The target is a putative pterin-4-alpha-carbinolamine dehydratase from a Pseudonocardiales bacterium.

Target sequence: MSARDLATRSCKDCTPGAERLEDAQAAELHLQIDAAWERAADQVIRRVFTFSNFREPFALATQIALLAESQGHHPDLEVSWGKLTVTFTTHHAGGLTESDFVMAAKIDAFAPT

Starting minibinder: NLYGFSEEELAEIRENRMYAIMHFEFFRRRFKGKADVELEDKGDGRYLLRVRWYEDEERKKHQ

Co-folded model of the target and the binder:
């Protein structure tokens, strides 16, 4: 499955029984999103975006927030001068699910490089 | 000035504060009842905005 295919999926179509990914499954999906995404202890994925101004991280955070609302799967956001940190996990699963990686792939499609 | 900042630095600090507060209020109002939105003053005109969306059951508690 390519990153393009992953980005086209809908988090709304996830079945109610979506289970926490096994480590190997998460590792495979991690290869399909931007290498800047960090996967920590198979519990979260996180990406730090850096900028040389105050406005851009807030603008990107707003765009991500609106995407998250449309998909029903939301990150934790931390925004400061020149920095946006985006963290995904699936709380009800106690770790990572496919939805976390789908969201990361969608963000990769519009985030600045 | 309070911390030895130049007038240009003070102007930038004031602008960043206004921008941070504007965005804090936008997120707080736009996601009212759906997310916990916090703005922390880090000093030196630096701010940290944090947004954490509630789970469905937690969201009911905050409505």
């Amino acid at each position: 499955m390519s990153a393009r295919d992953l980005a086209t999926r809908s988090c709304k179509d996830c079945t109610p029984g979506a289970e926490r990914l096994e480590d190997a499954q998460a590792a495979e999906l991690h290869l399909q999103i931007d290498a800047a995404w960090e996967r920590a202890a198979d519990q979260v994925i996180r990406r730090v975006f850096t900028f040389s101004n105050f406005r851009e991280p807030f603008a990107l955070a707003t765009q991500i927030a609106l995407l998250a609302e449309s998909q029903g799967h939301h990150p934790d956001l931390e925004v400061s001068w020149g920095k946006l940190t985006v963290t995904f996990t699936t709380h009800h699963a106690g770790g990572l699910t496919e939805s976390d990686f789908v969201m990361a792939a969608k963000i990769d499609a519009f985030a600045p490089t | 000035n309070l911390y030895g900042f130049s007038e240009e630095e003070l102007a930038e600090i004031r602008e960043n504060r206004m921008y941070a507060i504007m965005h804090f209020e936008f997120f707080r109002r736009r996601f009212k009842g759906k997310a916990d939105v916090e703005l922390e003053d880090k000093g030196d005109g630096r701010y940290l905005l944090r947004v954490r969306w509630y789970e469905d059951e937690e969201r009911k508690k905050h409505q």

None of these binders has been made or tested, so every structure and every effect on binding is a prediction.

Q: How does Y19F/W53F compare with the starting binder?

A: This mutant is less likely to bind, by the model. In the binder's first helix, F19 keeps the tyrosine's contacts with target F54, R55 and F58. In its second strand, F53 still meets target A65 and H74, but loses the tryptophan's contacts with P75 and L77 and its hydrogen bond to E69. The smaller ring may be responsible, though the mutations are not separated here. The starting design remains the parent sequence.

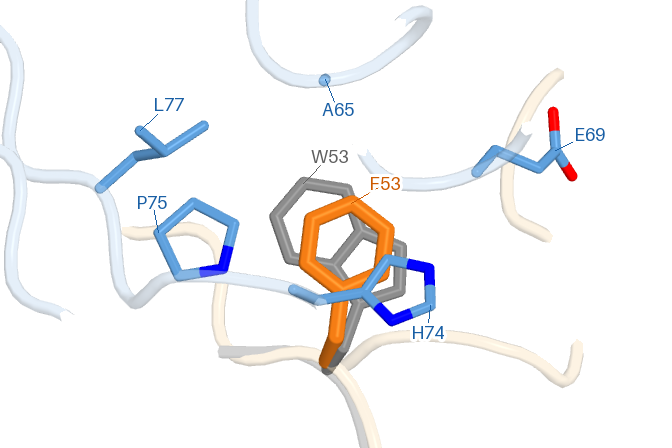
W53F beside target A65, E69, H74, P75 and L77, with the old side chain gray, the new one orange and target residues blue. The close-ups each come from a single predicted structure, whose polar contacts are dashed; some don't hold up in repeat predictions, and the text doesn't count them.

Q: What does E15D/L49F do?

A: The model finds it more likely to bind, and it becomes the parent sequence. Helix residue E15 has no stable contact, while D15 grazes target R55. On the strand, F49 keeps the leucine's backbone hydrogen bond to target V79 and its packing against F58 and V79. An aromatic ring may fill that hydrophobic patch better, but neither mutation can be credited alone. The gain comes despite binder F26 leaving target T62 and binder F27 leaving A61.

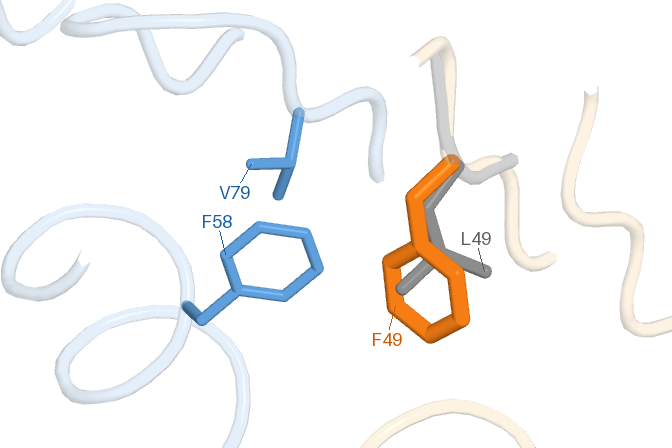
L49F with target F58 and V79.

Q: What happens with F31E/E55D?

A: Binding becomes far less likely, by the model. In the parent sequence, helix residue F31 lies against target A65 and E69, and loop residue E55 against H91. The mutant cannot be placed reliably, so its contacts are unknown. Trading a buried ring for a negative charge next to target E69 is a plausible cause.

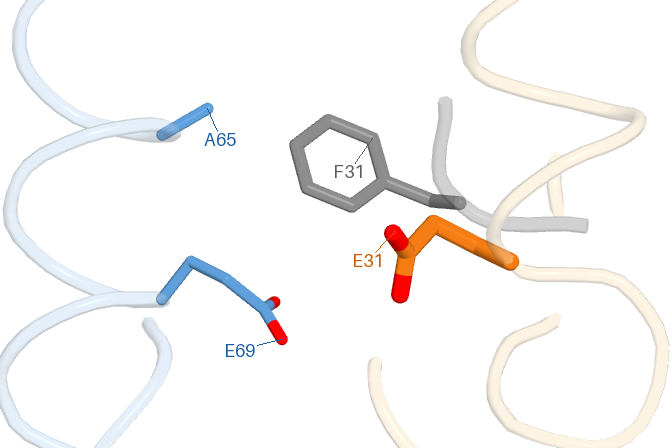
F31E with target A65 and E69.

Q: How does F27Y/L48F fare?

A: It is much less likely to bind, by the model. Helix residue Y27 still packs against target T62 and A65, and adds hydrogen bonds to T62 and the backbone of A61 and T62. F48, like the leucine, rests on target E78. However, binder R50 loses its salt bridge to E78, and V51 its packing on L77. The added bulk may disturb the strand's fit by more than the new hydrogen bonds repay.

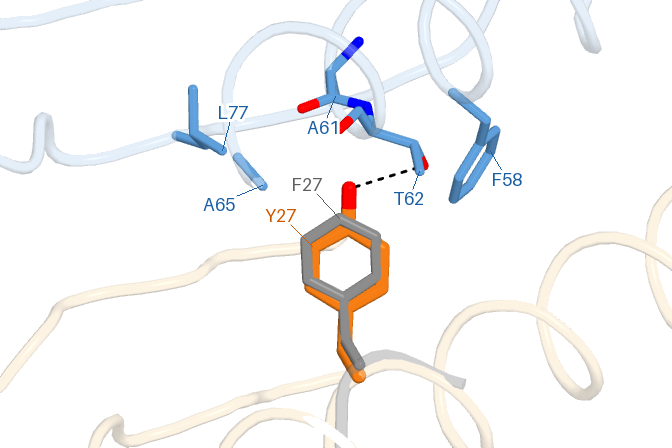
F27Y with target F58, A61, T62, A65 and L77.

Q: What about W53F by itself?

A: The model sees about the same chance of binding, and the parent sequence stays. The smaller ring again keeps target A65 and H74 while giving up P75 and L77. Binder R30 loses a salt bridge to target E69, but binder R59 gains one, along with a hydrogen bond to H74. These changes may offset each other.

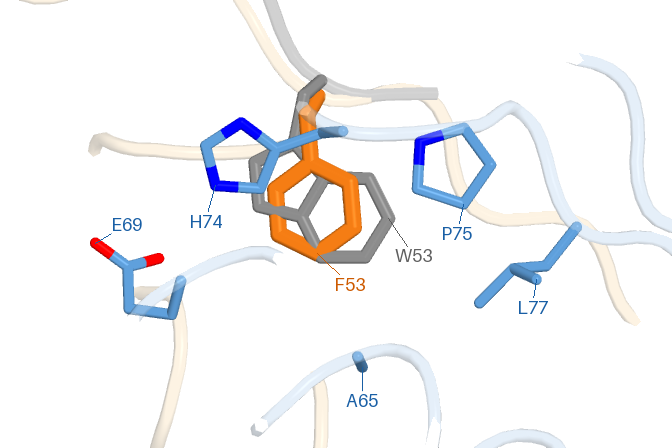
W53F with target A65, E69, H74, P75 and L77.

Q: What follows from E55T?

A: This mutant is more likely to bind, by the model, and is carried forward. Threonine sits against target H91 just as glutamate does, and binder R30 loses its salt bridge to E69, so the contacts do not explain the gain. Perhaps a short, neutral side chain suits a loop near the target's acidic residues.

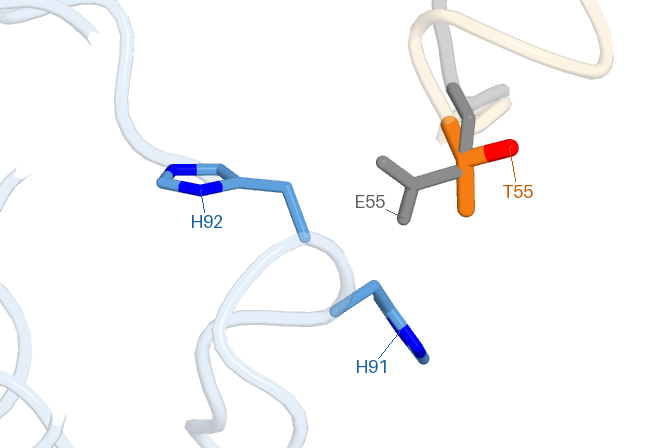
E55T with target H91 and H92.

Q: How does the model judge K34L/R52K?

A: Far less likely to bind. The binder's loop residue K34 forms a salt bridge with target E69, which leucine can only brush. On the strand, K52 gains packing and a salt bridge with target D76, which the arginine hardly reaches. Binder W53 picks up a hydrogen bond to the P75 backbone but stops packing on P75 and L77. The new salt bridge apparently cannot make up for these losses.

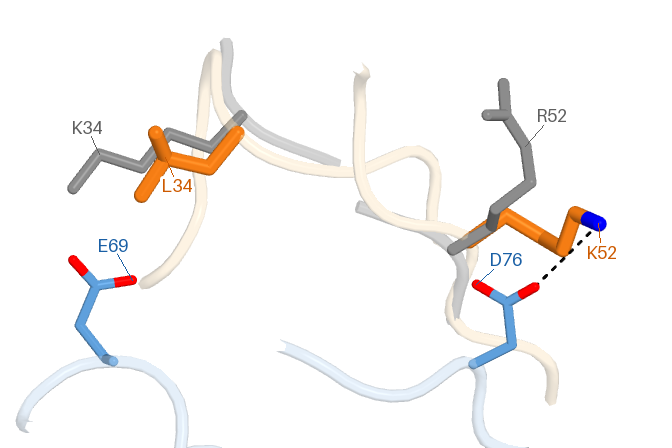
R52K and K34L with target E69 and D76.

Q: Where does R50K/R52Y leave the binder?

A: Its modelled likelihood of binding falls sharply. In the parent strand, R50 packs against target E78 and forms a salt bridge with it, while R52 lies lightly on D76. The mutant has no trustworthy bound position. Lysine keeps the charge but has a different shape, and tyrosine removes a positive charge facing an acidic strand; either could matter.

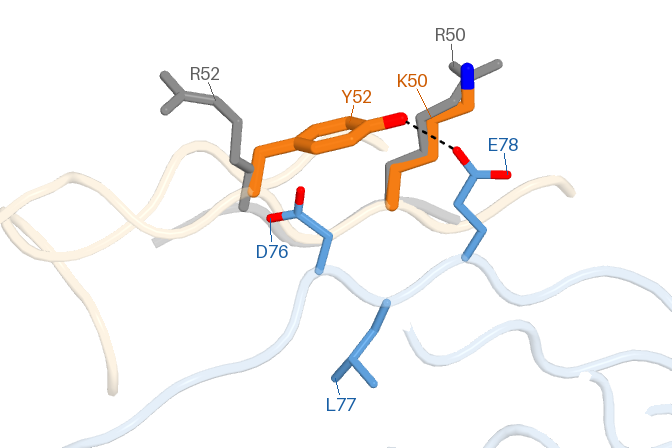
R50K and R52Y with target D76, L77 and E78.

Q: What is the effect of L48K/W53N?

A: The model makes this mutant much less likely to bind and finds no dependable arrangement for it. In the parent sequence, L48 contacts target E78, and W53 spans A65, H74, P75 and L77. A small, polar asparagine probably cannot fill the space an aromatic ring occupies, although the lysine may contribute too.

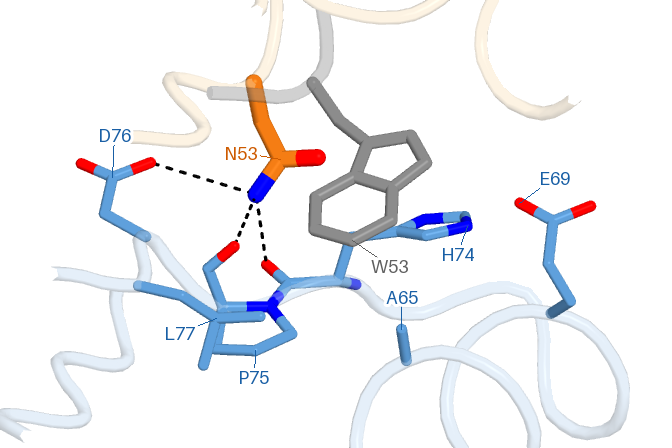
W53N with target A65, E69, H74, P75, D76 and L77.

Q: And R30Y?

A: Binding is far less likely, by the model. Helix residue R30 only skims target L66 and E69, yet with tyrosine there the complex cannot be modelled with confidence. Such light contacts do not explain so large a drop. A flexible positive side chain may simply suit the surroundings of E69 better than a rigid ring.

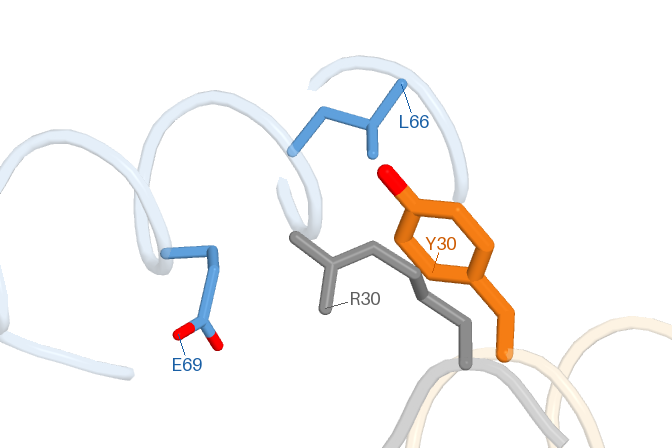
R30Y with target L66 and E69.

Q: What comes of K34D/Y47R?

A: The predicted chance of binding drops a long way. D34 loses the lysine's salt bridge to target E69 and makes no lasting contact. Strand residue 47 leaves target F54 and, as arginine, pairs with E78, while binder R50 loses that salt bridge and Y19 also leaves F54. New polar links form from binder N16, H23 and R30 to target R55, T62 and E69 respectively, but seem a poor exchange for the aromatic packing and original charge pairs.

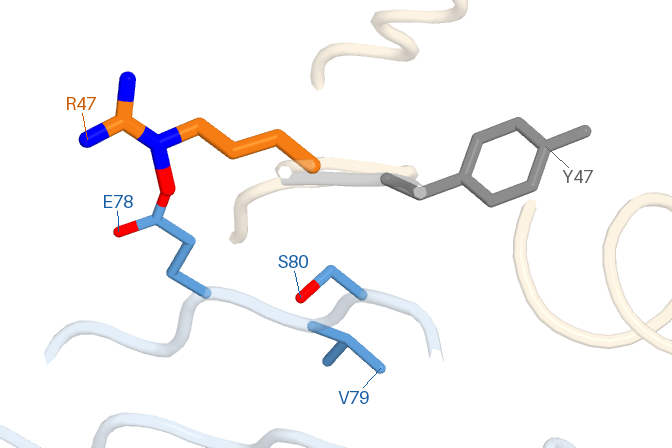
Y47R with target E78, V79 and S80, the old binder laid onto the new pose.

Q: How does Y19F/R50T perform?

A: By the model, it is far less likely to bind. F19 retains target F54, R55 and F58. T50 still touches target E78 but cannot form a salt bridge. Binder W53 also shifts, gaining a hydrogen bond to the P75 backbone and losing its packing on A65 and L77. Both the missing charge and that shift could contribute.

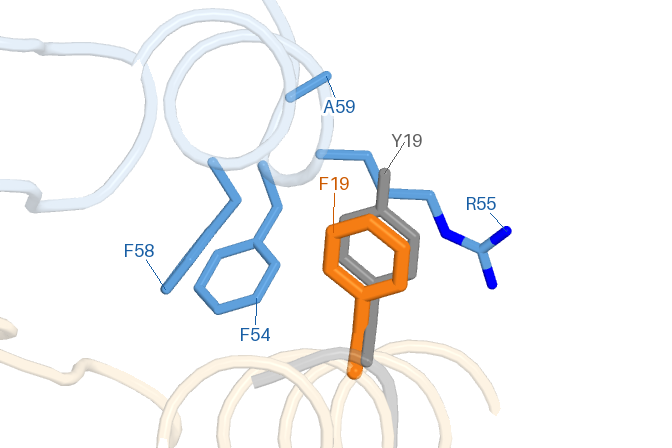
Y19F with target F54, R55, F58 and A59.

Q: What does R50T do alone?

A: It is less likely to bind, by the model, though the drop is smaller than for the pair. Contact with target E78 survives and the salt bridge goes, suggesting that the charge pair matters. The comparison also implies that Y19F adds a cost here, even though its ring keeps the same neighbours.

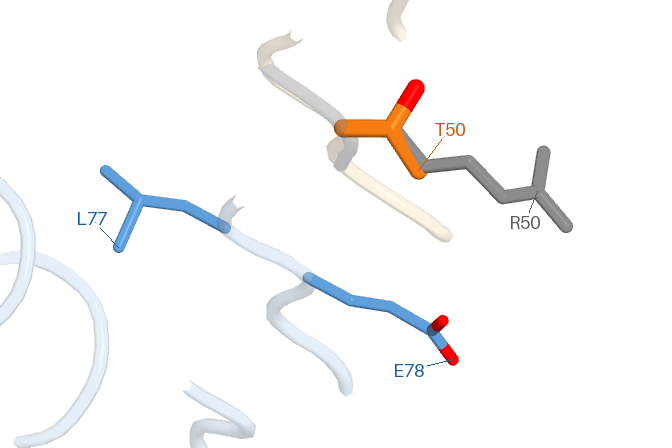
R50T with target L77 and E78.

Q: What is the verdict on Y47D/R52N?

A: The model rates it much less likely to bind. D47 gives up the tyrosine's packing on target F54 and only grazes V79, S80 and W81. N52 packs against target D76 and hydrogen-bonds to it. Binder W53 gains a hydrogen bond to the P75 backbone but loses its packing on A65, P75 and L77. Once more, new polar contacts seem not to replace aromatic ones.

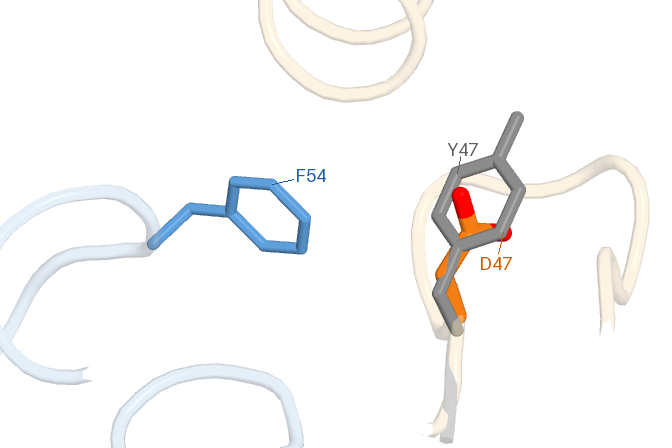
Y47D with target F54.

Q: How does Y19M turn out?

A: This mutant is less likely to bind, by the model. Methionine reaches the same target residues, F54, R55 and F58, but neighbouring binder A20 loses touch with F58. Binder R30 regains its salt bridge to target E69. Since phenylalanine also seems costly at position 19, the site may prefer tyrosine's ring and hydroxyl together.

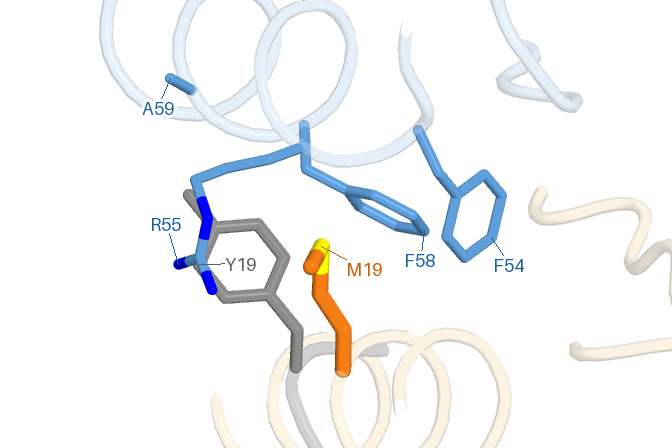
Y19M with target F54, R55, F58 and A59.

Q: What happens with R50F/W53F?

A: Binding becomes less likely in the model. F50 lies on target E78 without a salt bridge. F53 keeps target A65, H74 and P75 but loses L77, and binder R59 again bonds to E69 and H74. Because W53F alone changes little in an earlier parent sequence and R50T alone hurts, the missing arginine is the likelier cause.

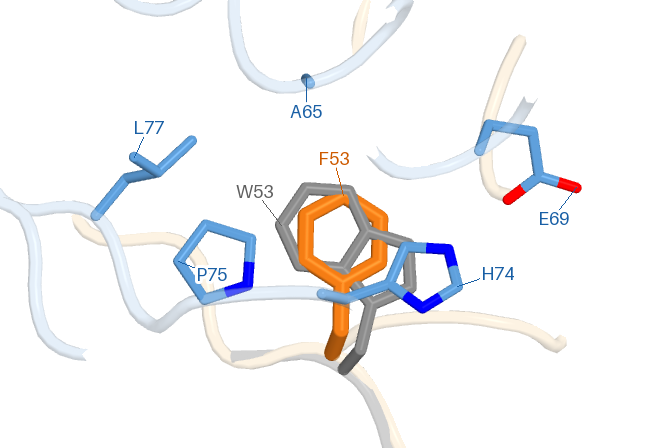
W53F with target A65, E69, H74, P75 and L77.

Q: What does the model make of N16T/F31N?

A: It is far less likely to bind, with no reliable placement on the target. In the parent helix, N16 rests on target F54, and F31 on A65 and E69. Both mutants that make position 31 polar fare badly, which suggests that its ring matters, although each carries another mutation.

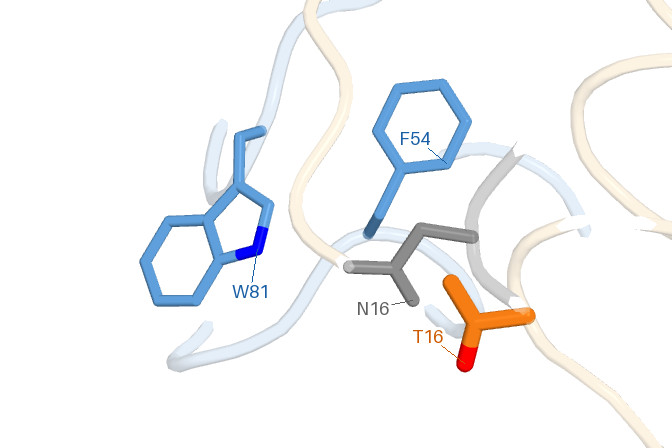
N16T with target F54 and W81.

Q: How does D44L/R46N compare with the parent sequence?

A: It is more likely to bind, by the model, and becomes the parent sequence. Loop position 44 has no persistent target contact as either aspartate or leucine. At strand position 46, arginine has none, and asparagine just brushes target W81. These contacts do not account for the gain, which may come from the binder's own turn.

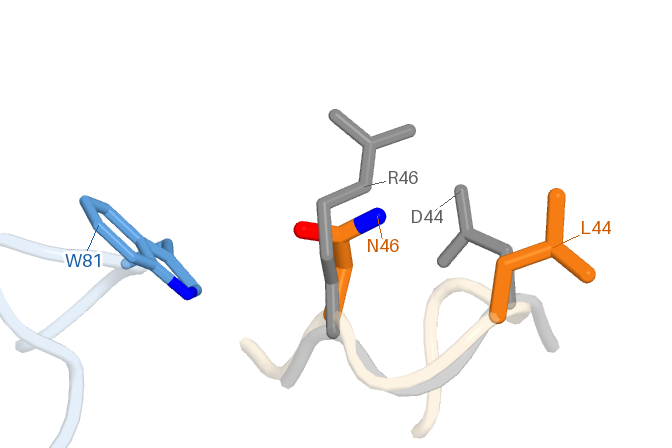
R46N and D44L with target W81.

The best design overall carries E15D/D44L/R46N/L49F/E55T. By the model, it is far more likely to bind than the starting design, and its interface is predicted with confidence.

Final sequence: NLYGFSEEELAEIRDNRMYAIMHFEFFRRRFKGKADVELEDKGLGNYLFRVRWYTDEERKKHQ

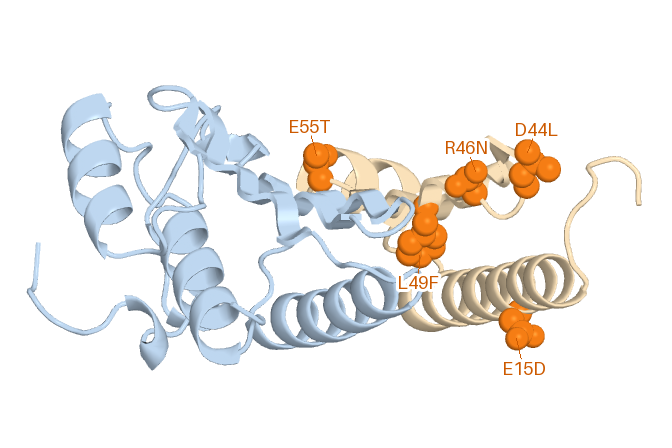
The final complex, with the target pale blue, the binder pale orange and side chains that differ from the start as orange spheres.

The predictions favor a binder that pairs a strand with the target's strand and lays a helix alongside. Binder F49 and V51 make the backbone hydrogen bonds to target V79 and L77. Aromatic side chains carry much of the packing: binder Y19, H23, Y47 and F49 around target F54 and F58, F27 and F31 around A65, and W53 across A65, H74, P75 and L77. Tyrosine is preferred at 19, while phenylalanine can be tolerated at 53.

The target's acidic residues appear to want positive partners, with binder R50 facing E78, and K34 and R30 near E69. Neutral threonine is favored over glutamate at 55, beside target H91. The predictions argue against making the aromatic positions small or charged, removing those positive side chains, or adding polar contacts at the expense of existing packing.